Designing a minibinder for an avian BTB domain-containing protein

The target is a BTB domain-containing protein from birds, possibly just one domain of it.

Target sequence: MASPEDDLIGIPFPEHSSELLSCLNEQRQLGLLCDVTIKTQGLEYRTHRAVLAASSRYFKKLFAGPGPGQEVCELDFVGPEALGALLEFAYTATLTISSANMGEVLRAARLLEIPLLLEGPRLTCTKLHPCGTPSASPAGAGSPECCWTELGYLMATA

The starting binder has 80 residues in three helices: GEKYIKKFRKFFKKFVKKFKKKKKKLSKEEKQKFRSKFFRMFLKAYGYFEEVGKFSEKEKKKFEKLFFKFLKKMNKLANQ

Backbone model:
């Protein structure tokens, strides 16, 4: 019995994820392996359902329904500039905004439910409110005073 | 409205001050995480106020401008 099966060694390549996304972004720009078309205000964007669903809960739910093959999705609630910024974010991890487009991008990020922008990485933002049962005080959860308390916690843990 | 914008200015100031004090000890990646956390904090606050409907469109624009001003300051400090 000289088998070294207990000697498994994990070798990390931390640059792998950014390199993979870069290659996927090149494929998107060339139209390669794209399987969905997003339309907004007369403009079309060829892209990958898997990347959209991984980055956005809106697209995750949208693509979970029946219907194989390529689909055309019309997104009239998101303008082209905001969609373009969020697509680039999905494929580059960089969100580029200006004072002129910031409001539209922020609104689109919330409507598309992009967890990395809204909640942060999974390891740092797995927040569960224990007693989340339906109660007679739901208004307190959405109050501005709740927001200040949460911001205070976020600042303290930075 | 104006009461909340004042409170946000206070929070943003504190956050930027904390970053300015720490930035010499932070790697490039850690500085980037500070900036993304700052953006995320704003996005959460913005969502709360939109959800409860307490801000007019004028006040929302004021809030956005205030945040962008501090975001630019954070970006400058991160690139020093």
């Amino acid at each position: 019995m000289a088998s070294p099966e207990d000697d498994l060694i994990g070798i990390p390549f931390p640059e792998h994820s950014s390199e993979l996304l870069s290659c996927l972004n090149e494929q998107r720009q060339l139209g390669l392996l794209c399987d969905v078309t997003i339309k907004t205000q007369g403009l079309e964007y060829r892209t990958h359902r898997a990347v959209l669903a991984a980055s956005s809960r809106y697209f995750k739910k949208l693509f979970a329904g029946p219907g194989p093959g390529q689909e055309v999705c019309e997104l009239d609630f998101v303008g082209p500039e905001a969609l373009g910024a969020l697509l680039e974010f999905a494929y580059t991890a960089t969100l580029t905004i200006s004072s002129a487009n910031m409001g539209e991008v922020l609104r689109a990020a919330r409507l598309l439910e992009i967890p990395l922008l809204l909640e942060g990485p999974r390891l740092t933002c797995t927040k569960l409110h224990p007693c989340g049962t339906p109660s007679a005080s739901p208004a307190g959860a959405g109050s501005p005073e709740c927001c200040w308390t949460e911001l205070g916690y976020l600042m303290a843990t930075a | 409205g104006e009461k909340y914008i004042k409170k946000f200015r206070k929070f943003f100031k504190k956050f930027v001050k904390k970053f300015k004090k720490k930035k010499k000890k932070l790697s490039k990646e850690e500085k980037q995480k500070f900036r993304s956390k700052f953006f995320r904090m704003f996005l959460k606050a913005y969502g709360y106020f939109e959800e409860v409907g307490k801000f007019s469109e004028k006040e929302k624009k004021k809030f956005e401008k205030l945040f962008f001003k501090f975001l630019k300051k954070m970006n400058k400090l991160a690139n020093q």

The site on the target spans two stretches of helix and loop. One, from L95 to P121, mixes hydrophobic side chains with charged ones such as R107, R110 and E119. The other runs from A139 to A158. Below, residues numbered up to 80 belong to the binder, and higher numbers to the target.

Every structure and effect on binding here is predicted by computer, not measured. Each design is compared with the parent sequence, meaning the best design so far.

Problem: Explain whether the F42M, L71F design is predicted to gain or lose affinity compared with the starting binder.

Solution: Neither; predicted affinity is about the same. F42 rests against target L106 and L71 against target I97, while neither replacement holds a lasting contact. These contacts appear dispensable here, and the starting binder remains the parent sequence.

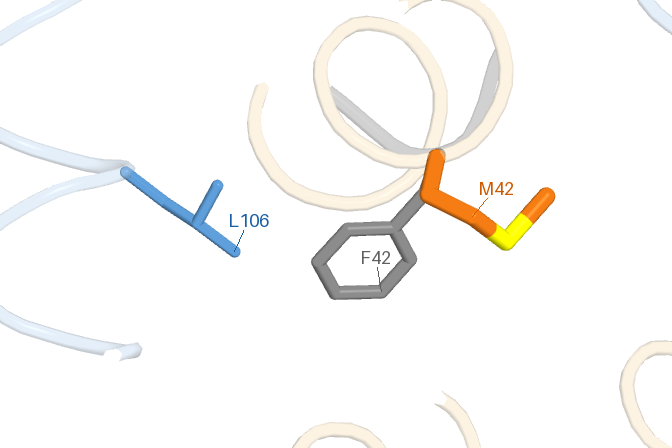
F42M beside target L106, with the old side chain in gray, the new one in orange and the target in blue. The close-ups each come from a single predicted structure, whose polar contacts are dashed; the description keeps to bonds found in a majority of the models.

Problem: True or false: the Y46H design would be predicted to outperform the parent sequence in binding the target.

Solution: True. Histidine keeps the tyrosine's contact with target L106 and adds a hydrogen bond to R110. Its compact ring probably places an accepting nitrogen within reach of the arginine while still covering the leucine. Y46H is carried forward.

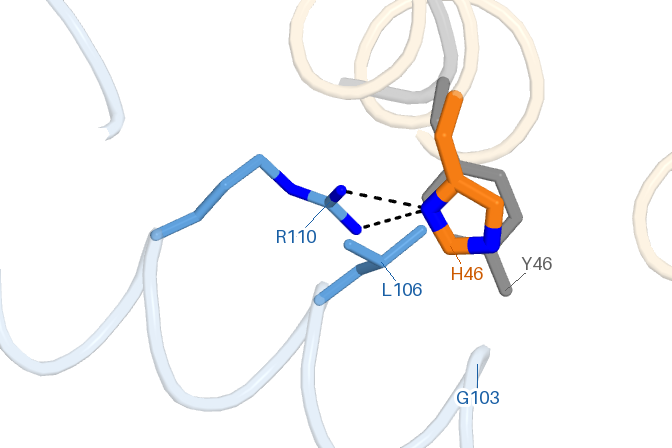
Y46H with target G103, L106 and R110.

Problem: Relative to the parent sequence, would K44R be expected to raise or lower binding?

Solution: Lower it, most likely. K44 only grazes target L118, whereas arginine hydrogen-bonds to the backbone of E119 and G120. Binder R40 meanwhile loses its contact with G120, so the new bonds may come at a neighbor's expense. K44 stays.

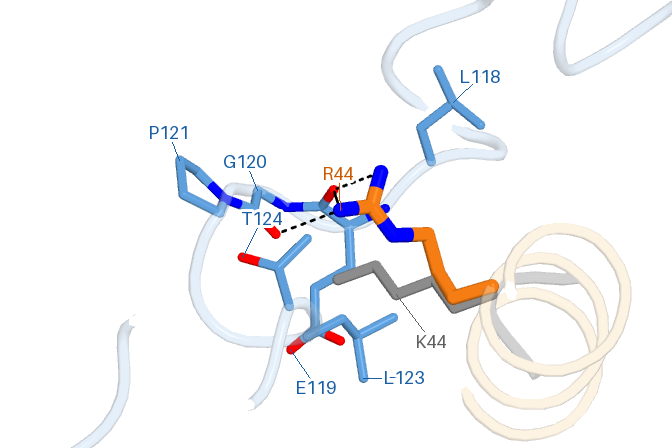
K44R near target L118, E119 and G120, with the old binder overlaid on the new pose.

Problem: Does the R40H, V52K, E64R design gain or lose predicted affinity, and why?

Solution: It loses a great deal, and the binder can no longer be placed reliably. In the parent sequence, R40 hydrogen-bonds to the backbone of target L116 and lies along L117 to G120, E64 touches M102, and V52 has no lasting contact. Histidine may be too short to replace R40, but the three effects cannot be separated. None is kept.

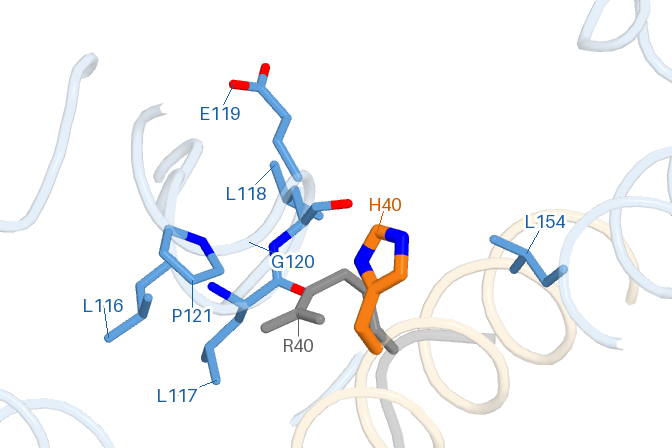
R40H, overlaid on the earlier pose, near target L116 to P121.

Problem: True or false: K7I with L43H would beat the parent sequence in predicted binding.

Solution: True. Like leucine, H43 nestles among target L106, R110, L117 and L118, but it also hydrogen-bonds to the backbone of L106 and L117. Position 7 makes no stable contact either way, and binder L71 loses target I97. The new bonds are the likelier cause, although L43H is not tested alone. Both mutations are kept.

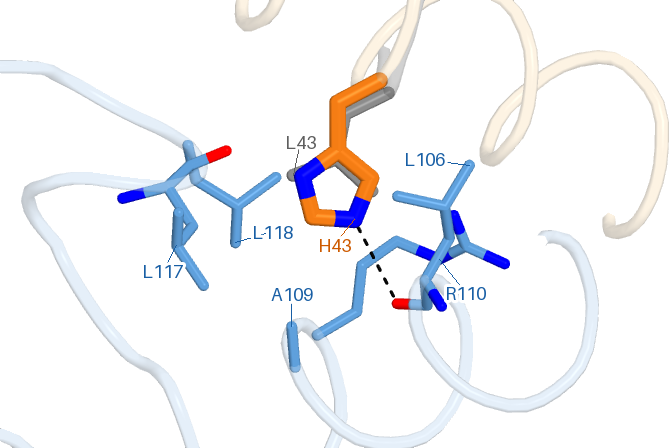
L43H among target L106, R110, L117 and L118.

Problem: Would F15N with R40A be expected to raise or lower binding?

Solution: Lower it, most likely. Alanine cannot make the arginine's bond to target L116 and touches only E119, while N15 gives up a faint contact with M155. The binder shifts, and H43 loses its bond to target L106. This suggests that R40 helps seat helix 2, though F15N may contribute. Both are dropped.

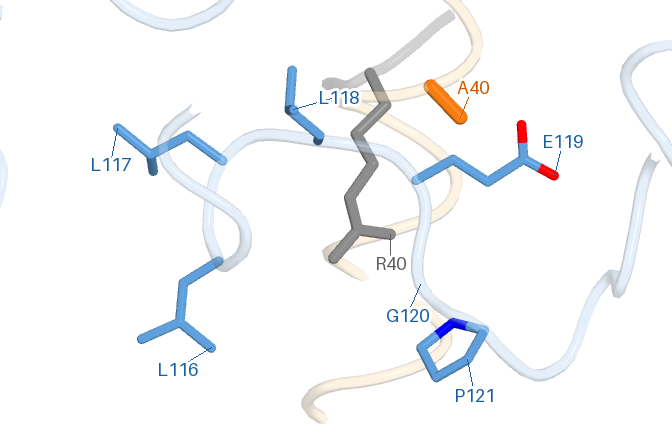
R40A beside target L116 to P121.

Problem: Explain whether H43R with F63I gains or loses affinity in the prediction.

Solution: It loses heavily, and no trustworthy bound arrangement emerges. F63 has no regular target contact, whereas H43 bonds to the backbone of target L106 and L117. A long, positive arginine plausibly fits poorly among leucines and beside target R110, although F63I could also disturb the binder's fold. The parent sequence stands.

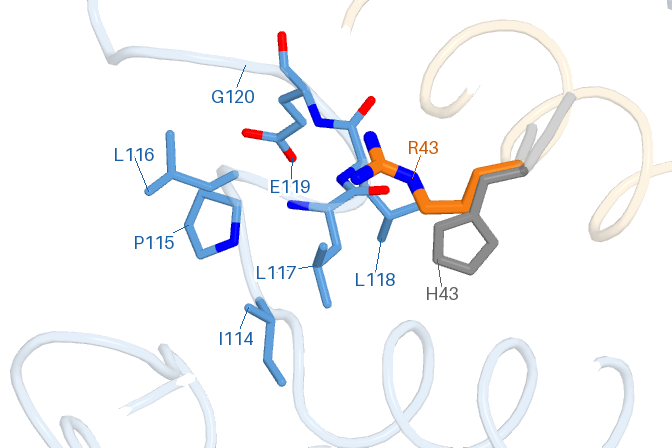
H43R, overlaid on the earlier pose, near target I114 to G120.

Problem: True or false: the I7L, F55Y design would be predicted to bind better than the parent sequence.

Solution: False, the two would roughly tie. Neither position 7 in helix 1 nor position 55 in a loop engages the target consistently, before or after these conservative mutations. Neither is adopted.

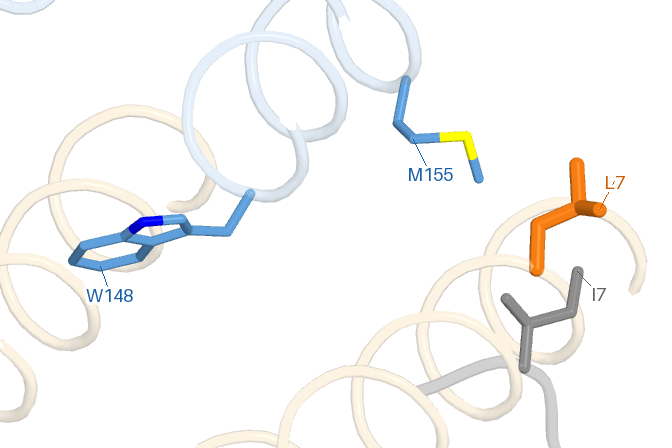
I7L with target W148 and M155.

Problem: Relative to the parent sequence, should H43F with F67V raise or lower predicted binding?

Solution: Lower it, most likely. Phenylalanine occupies the histidine's pocket, but its ring cannot hydrogen-bond to the target backbone. V67 loses the contact F67 has with target M102, the binder moves, and R40 loses its bond to target L116. Either mutation could be responsible, and both are discarded.

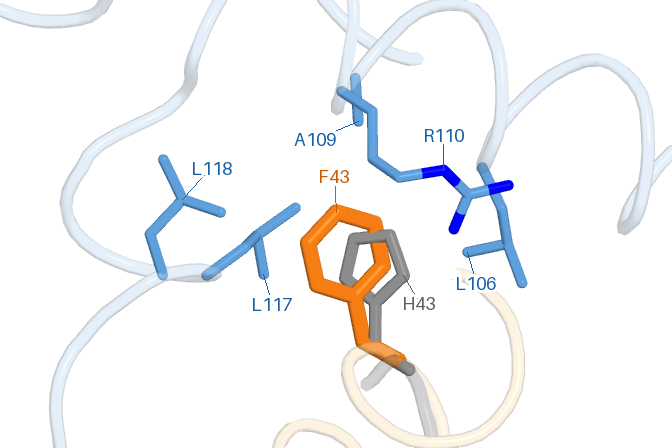
H43F among target L106, A109, R110, L117 and L118.

Problem: Explain whether the M41I, A45L design gains or loses computed affinity.

Solution: It gains computed affinity. Position 41 moves from target L151 to L154, and L45 reaches L151, where alanine has no lasting contact. As the binder resettles, I7 meets target W148, F15 meets A158 and H43 bonds to R110, while a few contacts, including H43 with L118, lapse. Broader hydrophobic coverage of the second stretch may explain the gain. Both mutations join the parent sequence.

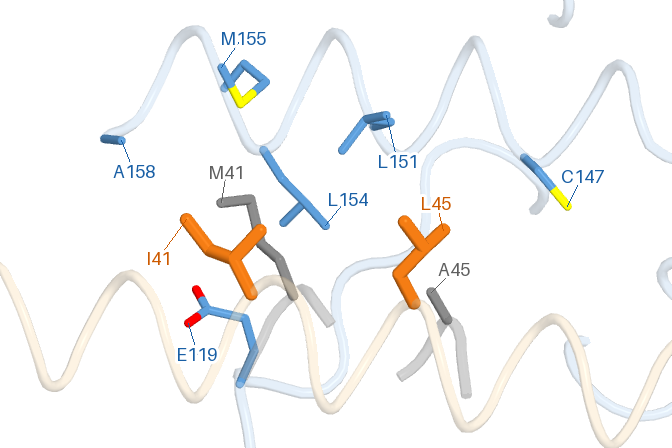
M41I and A45L with target C147, L151, L154 and M155.

Problem: True or false: the F8V, H46L, E64N design would outperform the parent sequence in modelled binding.

Solution: False, it would fall far short. V8 loses the aromatic contact with target W148. L46 merely brushes L106 and R110, without the histidine's hydrogen bond, and N64 touches M102 but lacks the glutamate's salt bridge to R107. With several interactions removed together, no single mutation can be blamed. None is retained.

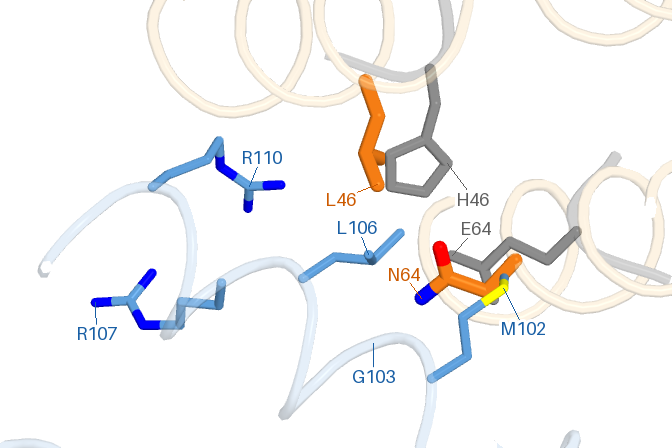
H46L and E64N with target M102, L106, R107 and R110.

Problem: Would K22I, K37M and Y48F together be expected to raise or lower binding?

Solution: Lower it sharply, most likely. Y48 hydrogen-bonds to the backbone of target S143 and touches C147; F48, lacking the hydroxyl, rests on P144 instead. I22 settles against target A158, and position 37 moves from A158 to L154. Binder R40 also loses contact with L116, L117 and E119. The new hydrophobic contacts apparently cannot offset these losses, and the parent sequence is unchanged.

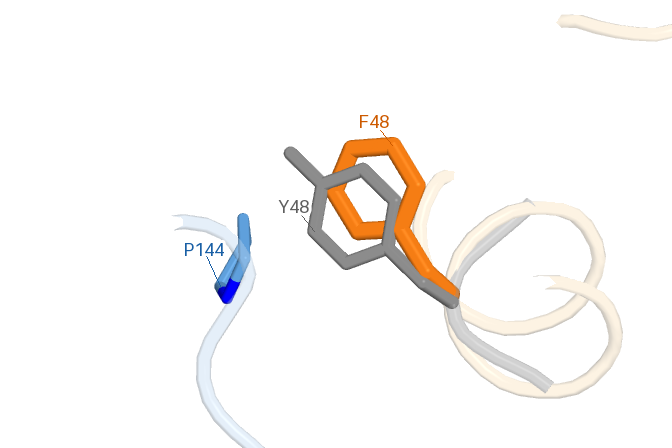
Y48F beside target P144, with the old binder overlaid on the new pose.

Problem: Does H46W with E64Y gain or lose predicted affinity, and why?

Solution: It loses predicted affinity. Tryptophan keeps neither the contact with target L106 nor the bond to R110. Y64 lies against M102 and G103 but forfeits the salt bridge to R107. The two target arginines seem better served by histidine and glutamate, which both stay.

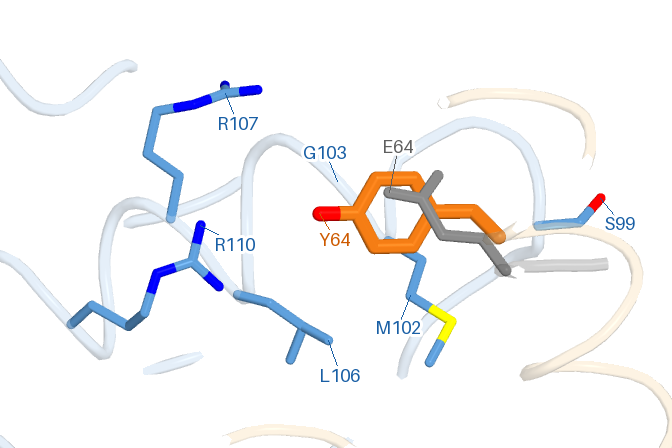
E64Y with target M102, G103 and R107.

Problem: True or false: H43Y with F55L would be expected to bind better than the parent sequence.

Solution: False, it is expected to bind far worse. Tyrosine still touches target L106, R110 and L117, but loses the histidine's hydrogen bonds to them. Position 55 stays off the interface, so a poor fit of the larger ring at 43 is the likelier cause. Neither mutation is kept.

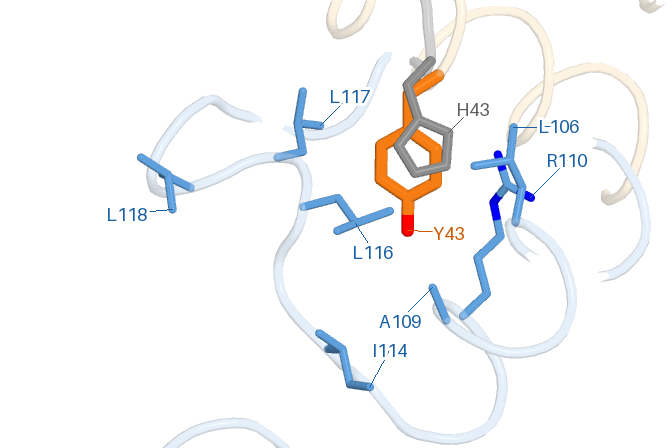
H43Y among target L106, R110, L116 and L117.

Problem: Relative to the parent sequence, would F39Y with G47A raise or lower computed binding?

Solution: Lower it greatly, most likely. Y39 keeps the phenylalanine's partners, target L95, L106 and L117, while A47 presses on R110, which glycine hardly reaches. Binder R40 loses its packing along L116 to L118. A hydroxyl among leucines may be costly, or the added methyl may crowd R110; the contacts do not settle which. Both are rejected.

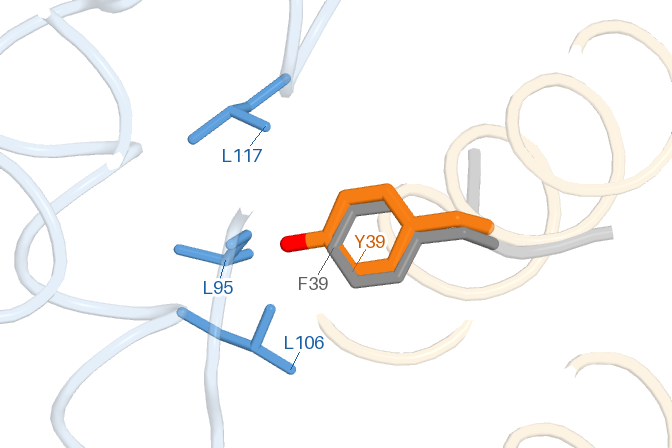
F39Y among target L95, L106 and L117.

Problem: Explain whether the F11K, F34V, K60M design is predicted to gain or lose affinity.

Solution: It is predicted to gain. K11 keeps target W148 but releases L151 and M155, V34 meets L154 and A158 where F34 only skims A158, and position 60 stays out of contact. The binder shifts, bringing F8 onto target P144, and F12 and F15 onto L151, though R40 loses some packing. Removing bulky rings may let the helices settle differently. All three mutations are carried forward.

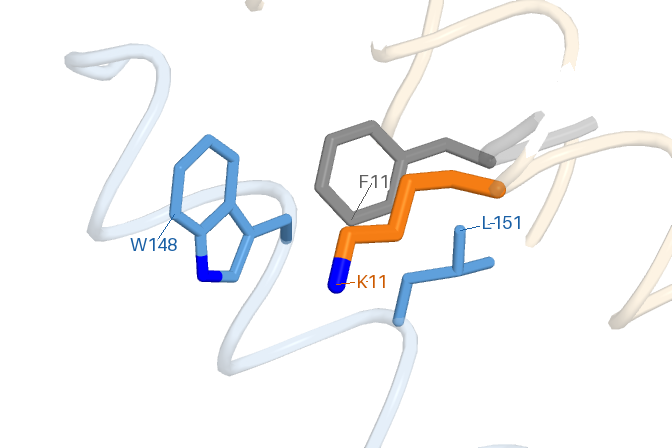
F11K near target W148 and L151, with the old binder overlaid on the new pose.

Problem: True or false: I7E with H43I would surpass the parent sequence in predicted binding.

Solution: False, it would underperform. E7 still touches target W148. I43 contacts L106, R110 and L118 and makes a backbone hydrogen bond with R110, but the bonds to L106 and L117 disappear. Their loss may matter, as may a charge beside W148. The parent sequence stands.

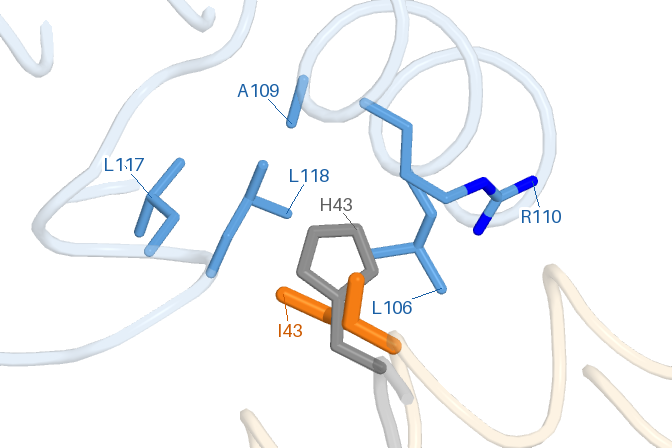
H43I among target L106, R110, L117 and L118.

Problem: Would F8M, F15D and G47Y together be expected to raise or lower binding?

Solution: Lower it by a wide margin, most likely. F15 covers target L151, L154 and M155, whereas D15 reaches only L151 and brings a charge to a hydrophobic patch. M8 keeps W148 but loses P144, and Y47 puts a large ring against R110. Each could hurt, and none is kept.

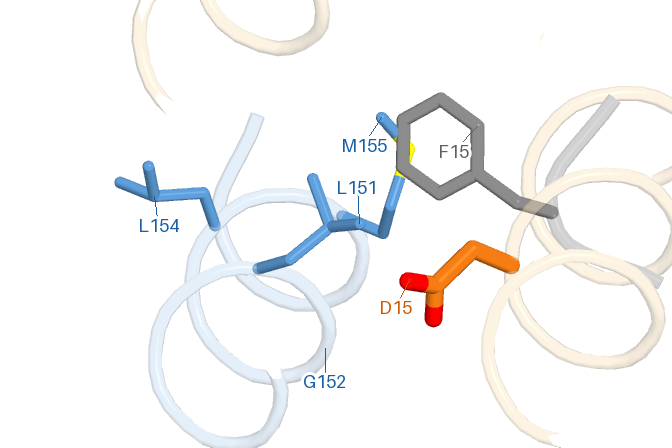
F15D with target L151, L154 and M155.

Problem: Explain whether F15A with K44R gains or loses modelled affinity.

Solution: Neither; modelled affinity is roughly conserved. A15 loses target L154 but still touches L151 and M155, and binder L26 picks up A158. R44 keeps the lysine's contact with L118 and salt bridge to E150, adding a bond to the L118 backbone. The mutations may offset each other, or this pose may tolerate arginine better than the earlier one. Neither is adopted.

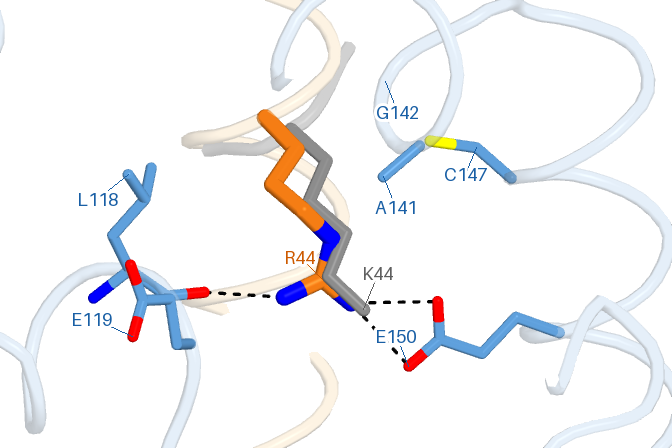
K44R with target L118, E119 and E150.

The best design carries K7I, F11K, F34V, M41I, L43H, A45L, Y46H and K60M. It is predicted to bind far better than the starting binder, with a confidently modelled interface.

Final sequence: GEKYIKIFRKKFKKFVKKFKKKKKKLSKEEKQKVRSKFFRIFHKLHGYFEEVGKFSEKEMKKFEKLFFKFLKKMNKLANQ

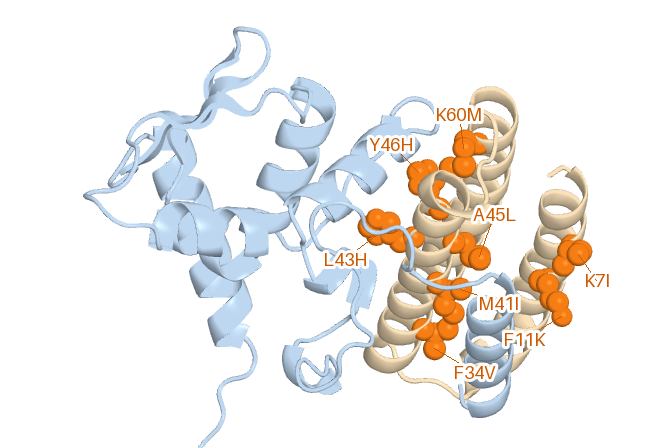
The final complex, with the target in pale blue, the binder in pale orange and the mutated side chains as orange spheres.

The predictions favor an interface built around binder helix 2, with compact, hydrogen-bonding histidines at 43 and 46. H43 reaches the backbone of target L106 and L117, and H46 reaches R110; only the gain from H46 is shown in isolation. Around them, the favored designs keep phenylalanine at 39 among the target's leucines, arginine at 40 for the L116 backbone, glycine at 47, tyrosine at 48, and glutamates at 50 and 64 near target R107, R110 and M102. Binder F67 and F68 also cover M102.

From target P144 to A158, the predictions favor broad hydrophobic coverage, supplied by aliphatic side chains at binder positions 7, 34, 41 and 45 and phenylalanines at 8, 12 and 15, although alanine at 15 is tolerated alongside K44R. They disfavor designs that replace either histidine with a larger or purely hydrophobic residue, shorten R40, put polar groups at 15 or 39, enlarge G47, or remove the hydroxyl of Y48 or the negative charge of E64. These cautions are inferences, since each comes from mutations made in combination.